A methionine on one of the target's helices stood near the middle of the site, with an asparagine one turn away on one side and a leucine on the other. The target was a GYD domain superfamily protein from the PVC group, and the binder was a 66-residue helical minibinder.

Target sequence: MSSFLMLGKYSSESIKEMNPHRTDKAIGLIRELDGEVHSIYALLGEYDLAMLVDLSDNEKAMKASLGLSLLTGISFKTLPAVNVDDFDKIIGEM

Starting binder sequence: SAKERYRRLYLYIKRQYELAIAFLERLGREEGPGDPRLMRAIDGNLRDNRENLAALDARFKVIMAQ

Co-folded model of the target and the binder:
């Protein structure tokens, strides 16, 4: 299981229909891919949504990104993420 | 060593990007013809993953040169 930060932007078309049902769709799709949503935030700037998710690999993350894009019109940029304490141990020993 | 542990993390993350790109390229070939909405989503994700991989490589080069 790996962590991913998914940053979403609404299209000019889809932003007109923003509603809370999109959140449930996102959580449901991640769970259908045997994943978990740890955190989800509305962003007020260039991006509109941030999700921190666990999925088995980046292929699953791409399936999530594509599935949500087709269902909602939200485009996601997806970044593999590691626990900051684990990363800091590596950096602190450099 | 710490540089060796950082190199192992870099290689793992690099492989994840490469697997994502390969999956998207295959999906584009196999499922993309005749489905423009899917193909646009695939192309967007390909661009993002390629940009992120390039950024990862550039950061690794700087860090390992210290």
């Amino acid at each position: 299981m790996s962590s991913f930060l998914m940053l979403g932007k609404y299209s000019s078309e889809s932003i007109k229909e923003m509603n809370p049902h999109r959140t449930d769709k996102a959580i449901g799709l991640i769970r259908e891919l045997d994943g978990e949503v740890h955190s989800i935030y509305a962003l007020l700037g260039e991006y509109d949504l941030a999700m921190l998710v666990d999925l088995s690999d980046n292929e699953k993350a791409m399936k999530a990104s594509l599935g949500l894009s087709l269902l909602t019109g939200i485009s996601f940029k997806t970044l593999p993420a590691v626990n900051v304490d684990d990363f800091d141990k590596i950096i602190g020993e450099m | 060593s710490a540089k060796e542990r950082y190199r192992r993390l870099y290689l793992y993350i690099k492989r994840q990007y490469e697997l994502a790109i390969a999956f998207l390229e295959r999906l584009g070939r196999e499922e993309g013809p005749g489905d423009p909405r899917l193909m646009r989503a695939i192309d967007g994700n390909l661009r993002d993953n390629r940009e992120n991989l390039a950024a990862l490589d550039a950061r690794f080069k700087v860090i390992m040169a210290q």

Every structure and binding outcome here was computed, and none was measured. Each round mutated the best design so far, called the parent. Residues belong to the binder unless marked as the target's.

## Round 1

Arginine in place of Lys14, phenylalanine in place of Gln16 and leucine in place of Glu18 were predicted to enhance affinity over the starting design. Of these first-helix positions, only 16 steadily met the target. It traded a backbone hydrogen bond to target Asn58 for packing against target Phe4, Asn58 and Pro80, plausibly burying more nonpolar surface. This variant became the parent.

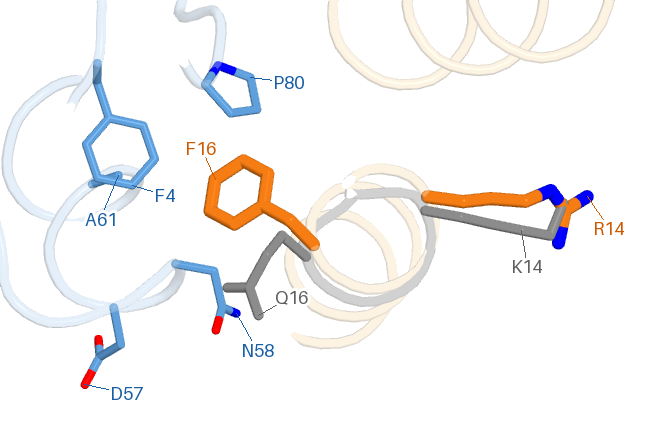
Phenylalanine in place of Gln16 and arginine in place of Lys14, with old side chains gray, new ones orange, and target residues including Phe4, Asn58 and Pro80 blue. In every panel, a dashed line is a polar contact in that particular model; the text counts only contacts that most of the models share.

## Round 2

With proline in place of Ala2, tyrosine in place of Phe16 and glutamate in place of Arg37, predicted affinity sank below the parent's. Pro2 kept alanine's contacts, and Tyr16 added target Ala61 and Met62. On the second helix, however, Glu37 lost arginine's hydrogen bond to the backbone of target Leu70, a possible cost. The parent stayed.

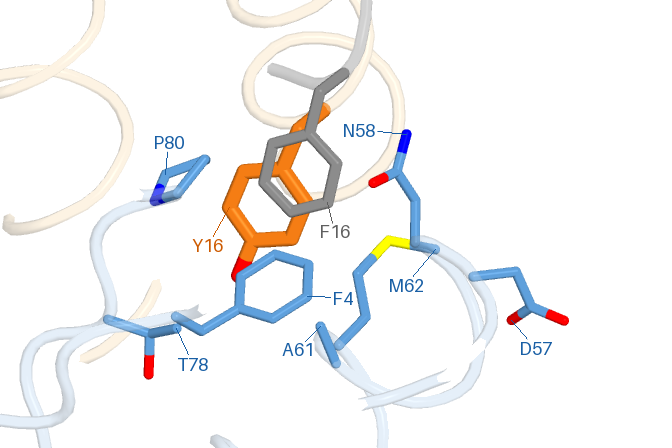
Tyrosine in place of Phe16, beside target Phe4, Asn58, Ala61, Met62 and Pro80.

## Round 3

Glutamate in place of Leu9 and alanine in place of Ile13 rendered the modelled binder far less sticky and were dropped. Position 9 shifted from target Phe87 to target Val82, while the smaller Ala13 still met target Pro80. Adding charge and removing bulk probably suited this nonpolar patch poorly.

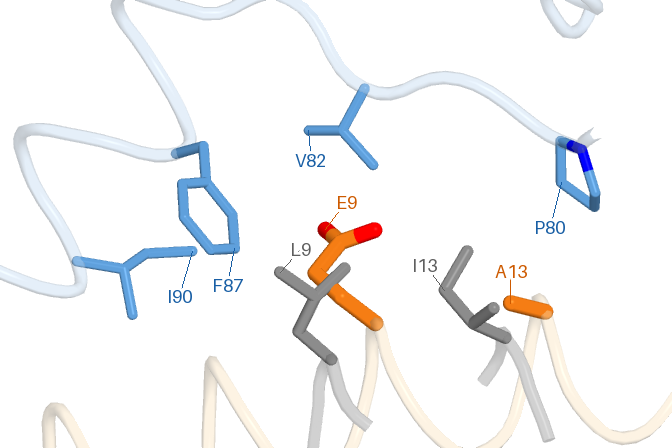
Glutamate in place of Leu9 and alanine in place of Ile13, with target Pro80, Val82, Phe87 and Ile90.

## Round 4

Swapped into the parent, glycine in place of Arg5 and glutamine in place of Gly44 boosted predicted binding, and both were carried forward. The contacts did not readily explain this: position 5 lost its salt bridge to target Glu93, and position 44 had no lasting target contact either way. Leu9 took over from Tyr6 against target Ile90, and glutamine may have steadied the second helix.

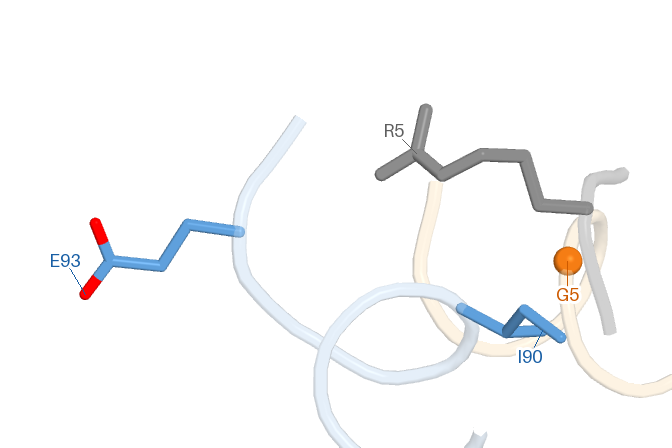
Glycine in place of Arg5, near target Ile90 and Glu93.

## Round 5

The mutant with tryptophan in place of Tyr12, lysine in place of Arg26 and arginine in place of Leu38 was computed to be affinity-reducing and was set aside. Positions 12 and 38 only grazed the target before and after. Lys26 kept the positive charge but lost the salt bridge to target Glu59, perhaps through its shorter reach.

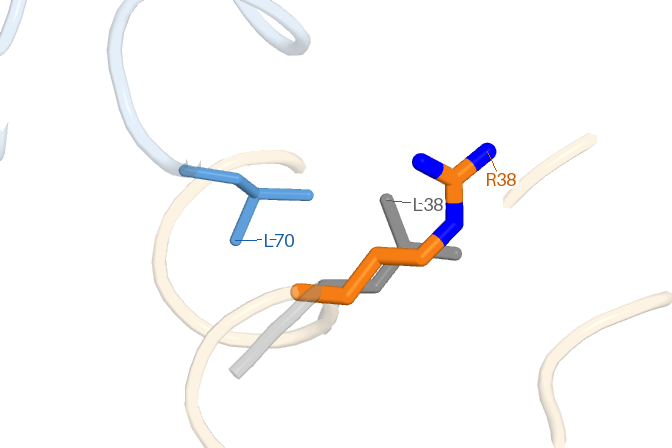
Arginine in place of Leu38, beside target Leu70.

## Round 6

The binder bearing phenylalanine in place of Tyr17, phenylalanine in place of Leu19 and isoleucine in place of Leu24 was expected to engage far less tightly than the parent, which stayed. Phe17 still lay against target Pro80, and Phe19 gained packing with target Asn58, Glu59 and Met62. Positions 24 and 42 both lost target Leu66, suggesting that isoleucine's branching near the backbone disturbed the fit.

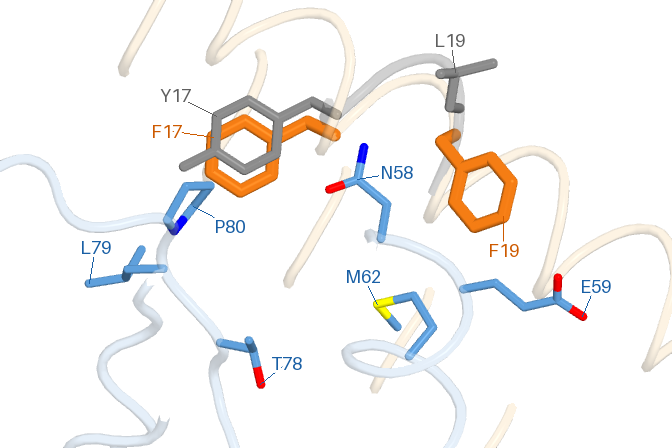
Phenylalanines in place of Tyr17 and Leu19, with target Asn58, Glu59, Met62 and Pro80.

## Round 7

Glutamine in place of Phe16, glutamate in place of Leu19 and alanine in place of Asn45 were predicted to roughly preserve affinity, leaving the parent unchanged. Position 16 lost target Phe4, and position 45 lost its hydrogen bond to target Ser65. New hydrogen bonds from Gln16 and Glu19 to target Asn58, and a salt bridge from Glu51 to target Lys77, may have compensated.

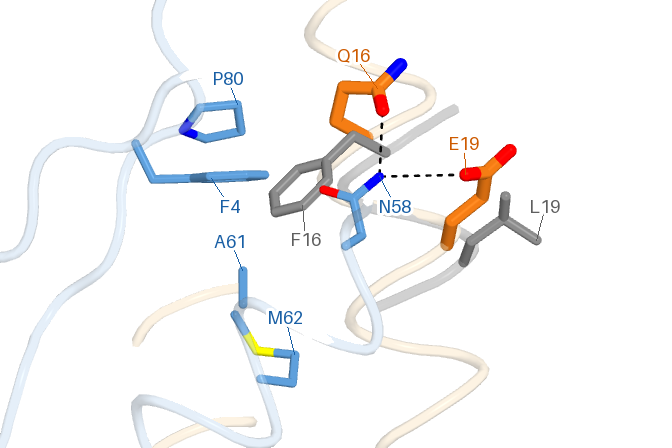
Glutamine in place of Phe16 and glutamate in place of Leu19, with target Phe4, Asn58 and Pro80.

## Round 8

With phenylalanine in place of Leu24, isoleucine in place of Arg26 and glutamate in place of Ile42, computed affinity fell far below the parent's. Phe24 kept leucine's partners, but Ile26 could not pair with target Glu59, and the charged Glu42 scarcely reached the nonpolar target Leu66. Either loss could have mattered, and the mutations were discarded.

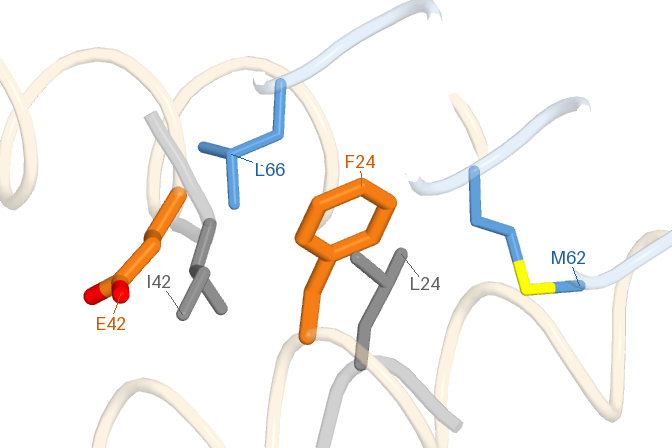
Phenylalanine in place of Leu24 and glutamate in place of Ile42, with target Met62 and Leu66.

## Round 9

Glutamate in place of Phe16, isoleucine in place of Phe23 and serine in place of Asn52 made the modelled binder stickier, giving a new parent. Glu16 gave up target Phe4 but formed backbone and side-chain hydrogen bonds with target Asn58. Ile23 exchanged target Lys63 for that same asparagine, while position 52 remained marginal. Closer engagement of the asparagine's polar amide may have helped.

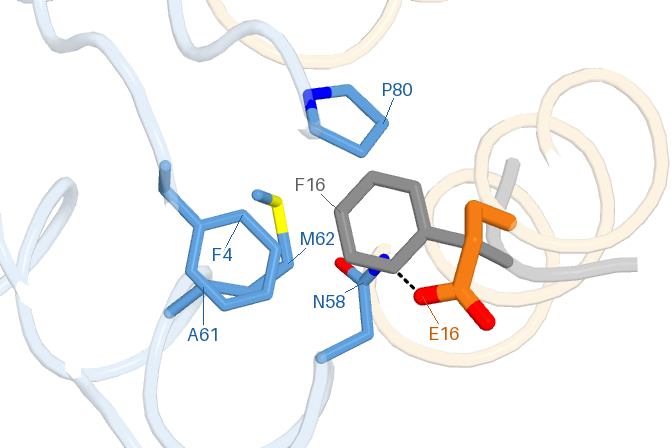
Glutamate in place of Phe16, among target Phe4, Asn58, Met62 and Pro80.

## Round 10

Introduced into the parent, glutamate in place of Tyr6, glutamine in place of Arg8 and glutamate in place of Asp48 severely impaired predicted binding and were not kept. Position 6 lost its aromatic packing with target Phe87, a patch probably ill suited to a carboxylate. Glu48 loosened from target Lys77 despite retaining its charge, and position 8 still only brushed target Ile90.

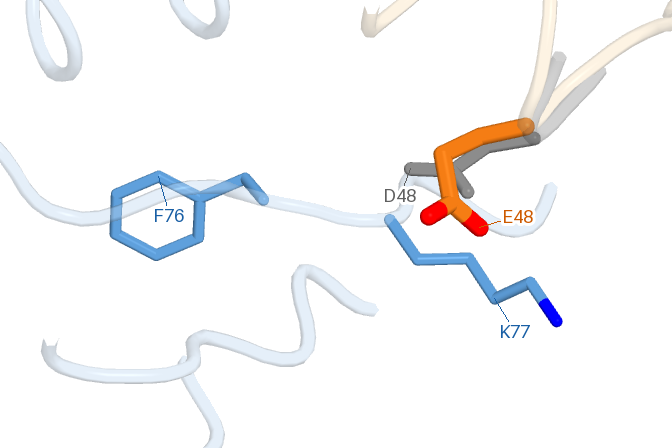
Glutamate in place of Asp48, beside target Phe76 and Lys77.

## Round 11

The mutant with arginine in place of Gly5, glutamine in place of Glu16 and asparagine in place of Asp48 was predicted to be strongly affinity-reducing and was rejected. Arg5 did not recover its earlier salt bridge, and Gln16 lost the backbone hydrogen bond to target Asn58. Asn48 left target Lys77 to bond with the backbone of target Phe76. Leu9 also lost target Val82 and Ile90, so poorer nonpolar packing may have contributed.

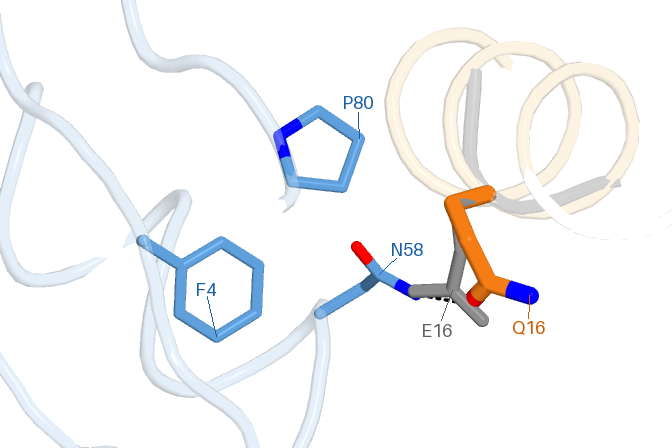
Glutamine in place of Glu16, with target Phe4, Asn58 and Pro80.

## Round 12

The binder bearing serine in place of Glu16, histidine in place of Ala20 and leucine in place of Ser52 was expected to engage more tightly than the parent, and replaced it. Ser16 kept only target Pro80, and His20 took over hydrogen bonding to target Asn58. Where alanine had met only target Met62, histidine also packed against target Asn58 and Pro80, apparently suiting this partly polar surface. Leu52 added nonpolar contact with target Leu79.

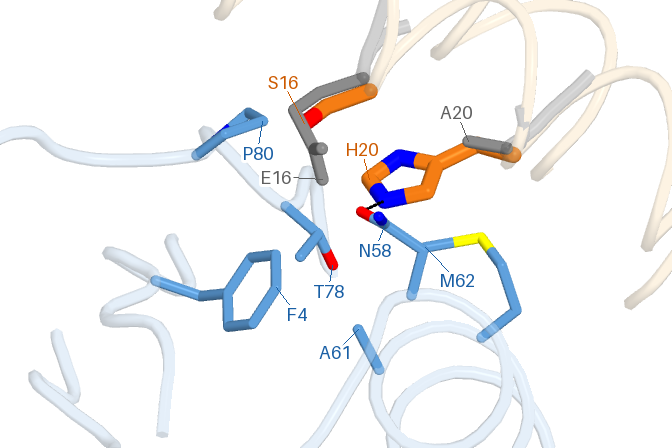
Histidine in place of Ala20 and serine in place of Glu16, with target Asn58, Met62 and Pro80.

## Round 13

Tryptophan in place of Arg26, isoleucine in place of Leu38 and glutamine in place of Glu51 were predicted to reduce affinity sharply, so the parent stayed. Trp26 lost the salt bridge to target Glu59, and Ile38 kept target Leu70 but lost target Leu66. Both were plausible costs, whereas position 51 hardly touched target Lys77 in either form.

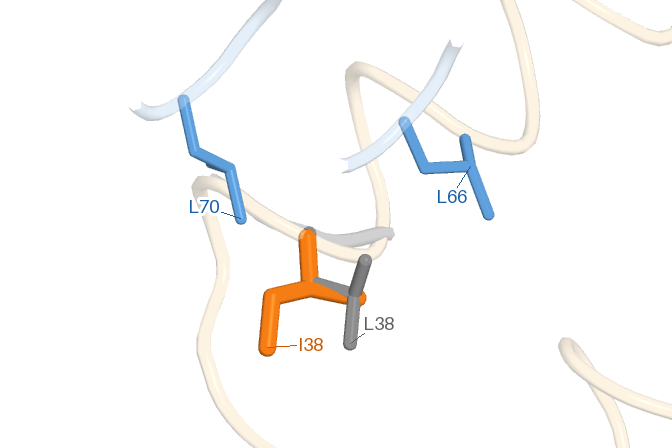
Isoleucine in place of Leu38, beside target Leu66 and Leu70.

## Round 14

With phenylalanine in place of His20, glutamate in place of Leu38 and alanine in place of Asp48, modelled affinity dropped below that of the parent, which was retained. Phe20 touched more of the target but could not hydrogen-bond to target Asn58. Glu38 lost target Leu66, and Ala48 scarcely reached target Lys77. The ring's wider packing apparently did not offset these losses.

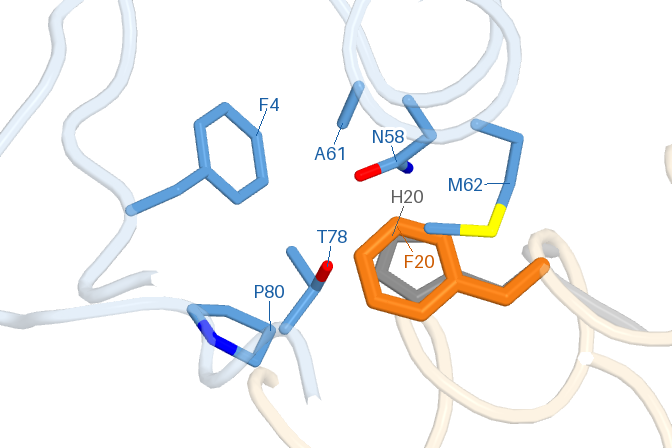
Phenylalanine in place of His20, among target Phe4, Asn58, Met62, Thr78 and Pro80.

## Round 15

Alanine in place of Ile23, tyrosine in place of Leu24 and tryptophan in place of Asp48 left the binder far less sticky in the prediction and were dropped. Ala23 lost target Asn58 and Glu59, Tyr24 kept leucine's partners, and Trp48 spread along target Ser75, Phe76 and Lys77. Hydrogen bonding to target Asn58 passed from His20 to Ser16, suggesting that the redistributed bulk had shifted the first helix.

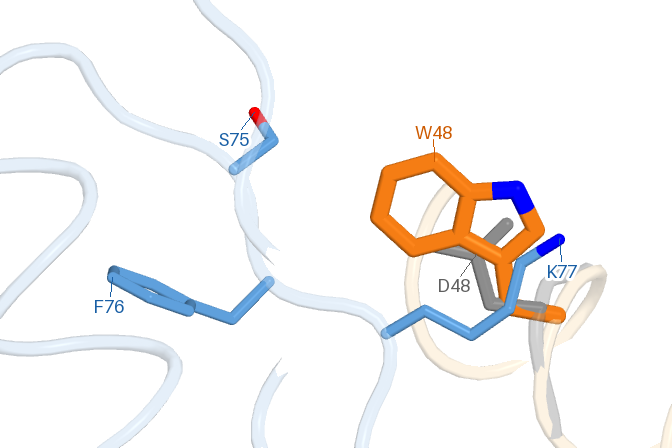
Tryptophan in place of Asp48, with target Ser75, Phe76 and Lys77.

## Round 16

Swapped into the parent, alanine in place of His20 and asparagine in place of Asp48 left predicted binding about the same and were not adopted. Ala20 kept only target Met62, but Ser16 picked up the hydrogen bond to target Asn58. Asn48 bonded to target Ser75 and the backbone of target Phe76 and, unlike in round 11, held on to target Lys77. Gains and losses may have balanced.

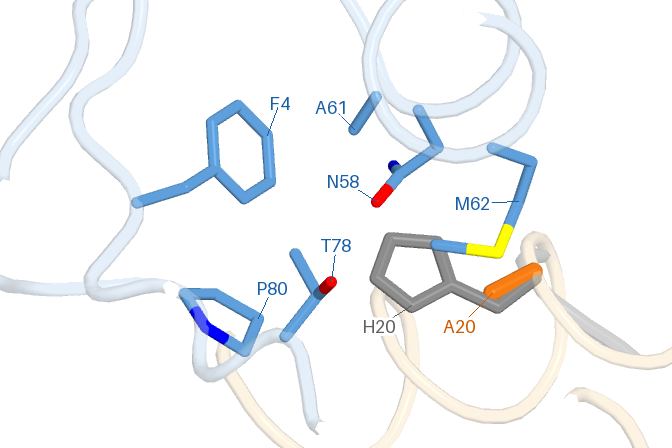
Alanine in place of His20, near target Asn58, Met62 and Pro80.

## The best design and what the predictions favored

The round 12 design was the best overall, with a confidently modelled interface and far better predicted binding than the start. It carried Gly5, Arg14, Ser16, Leu18, His20, Ile23, Gln44 and Leu52 as mutations.

Final binder sequence: SAKEGYRRLYLYIRRSYLLHIAILERLGREEGPGDPRLMRAIDQNLRDNRELLAALDARFKVIMAQ

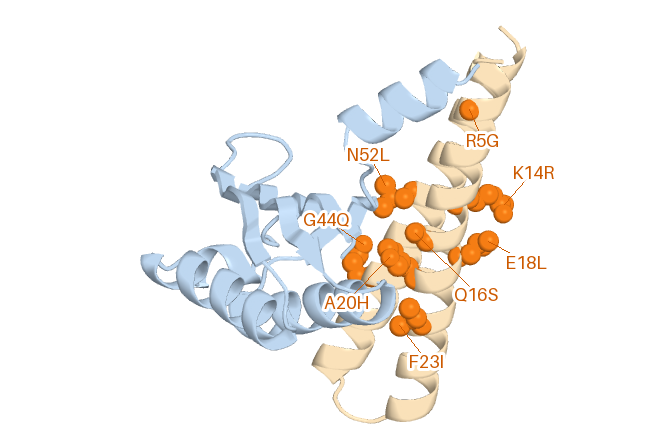
The final complex, with the target pale blue, the binder pale orange and side chains differing from the start as orange spheres.

Because mutations always came in groups, the preferences of single positions remained inferences. On the first helix, the predictions favored aromatic or aliphatic side chains at Tyr6, Leu9, Ile13 and Tyr17, covering the patch around target Pro80, Val82 and Phe87. They also favored medium-sized aliphatic residues at 23, 24, 38 and 42 along target Met62, Leu66 and Leu70, with Leu52 reaching target Leu79.

Among polar contacts, they favored Arg26 opposite target Glu59, a hydrogen-bonding partner for target Asn58 at position 16 or 20, and a short polar residue at 48 against target Lys77. Designs fared worse when they carried a charge at 6, 9, 38 or 42, or replaced Leu24 or Arg26. Larger aromatic rings at 19, 20 or 48 added contacts, but none came with better predicted binding.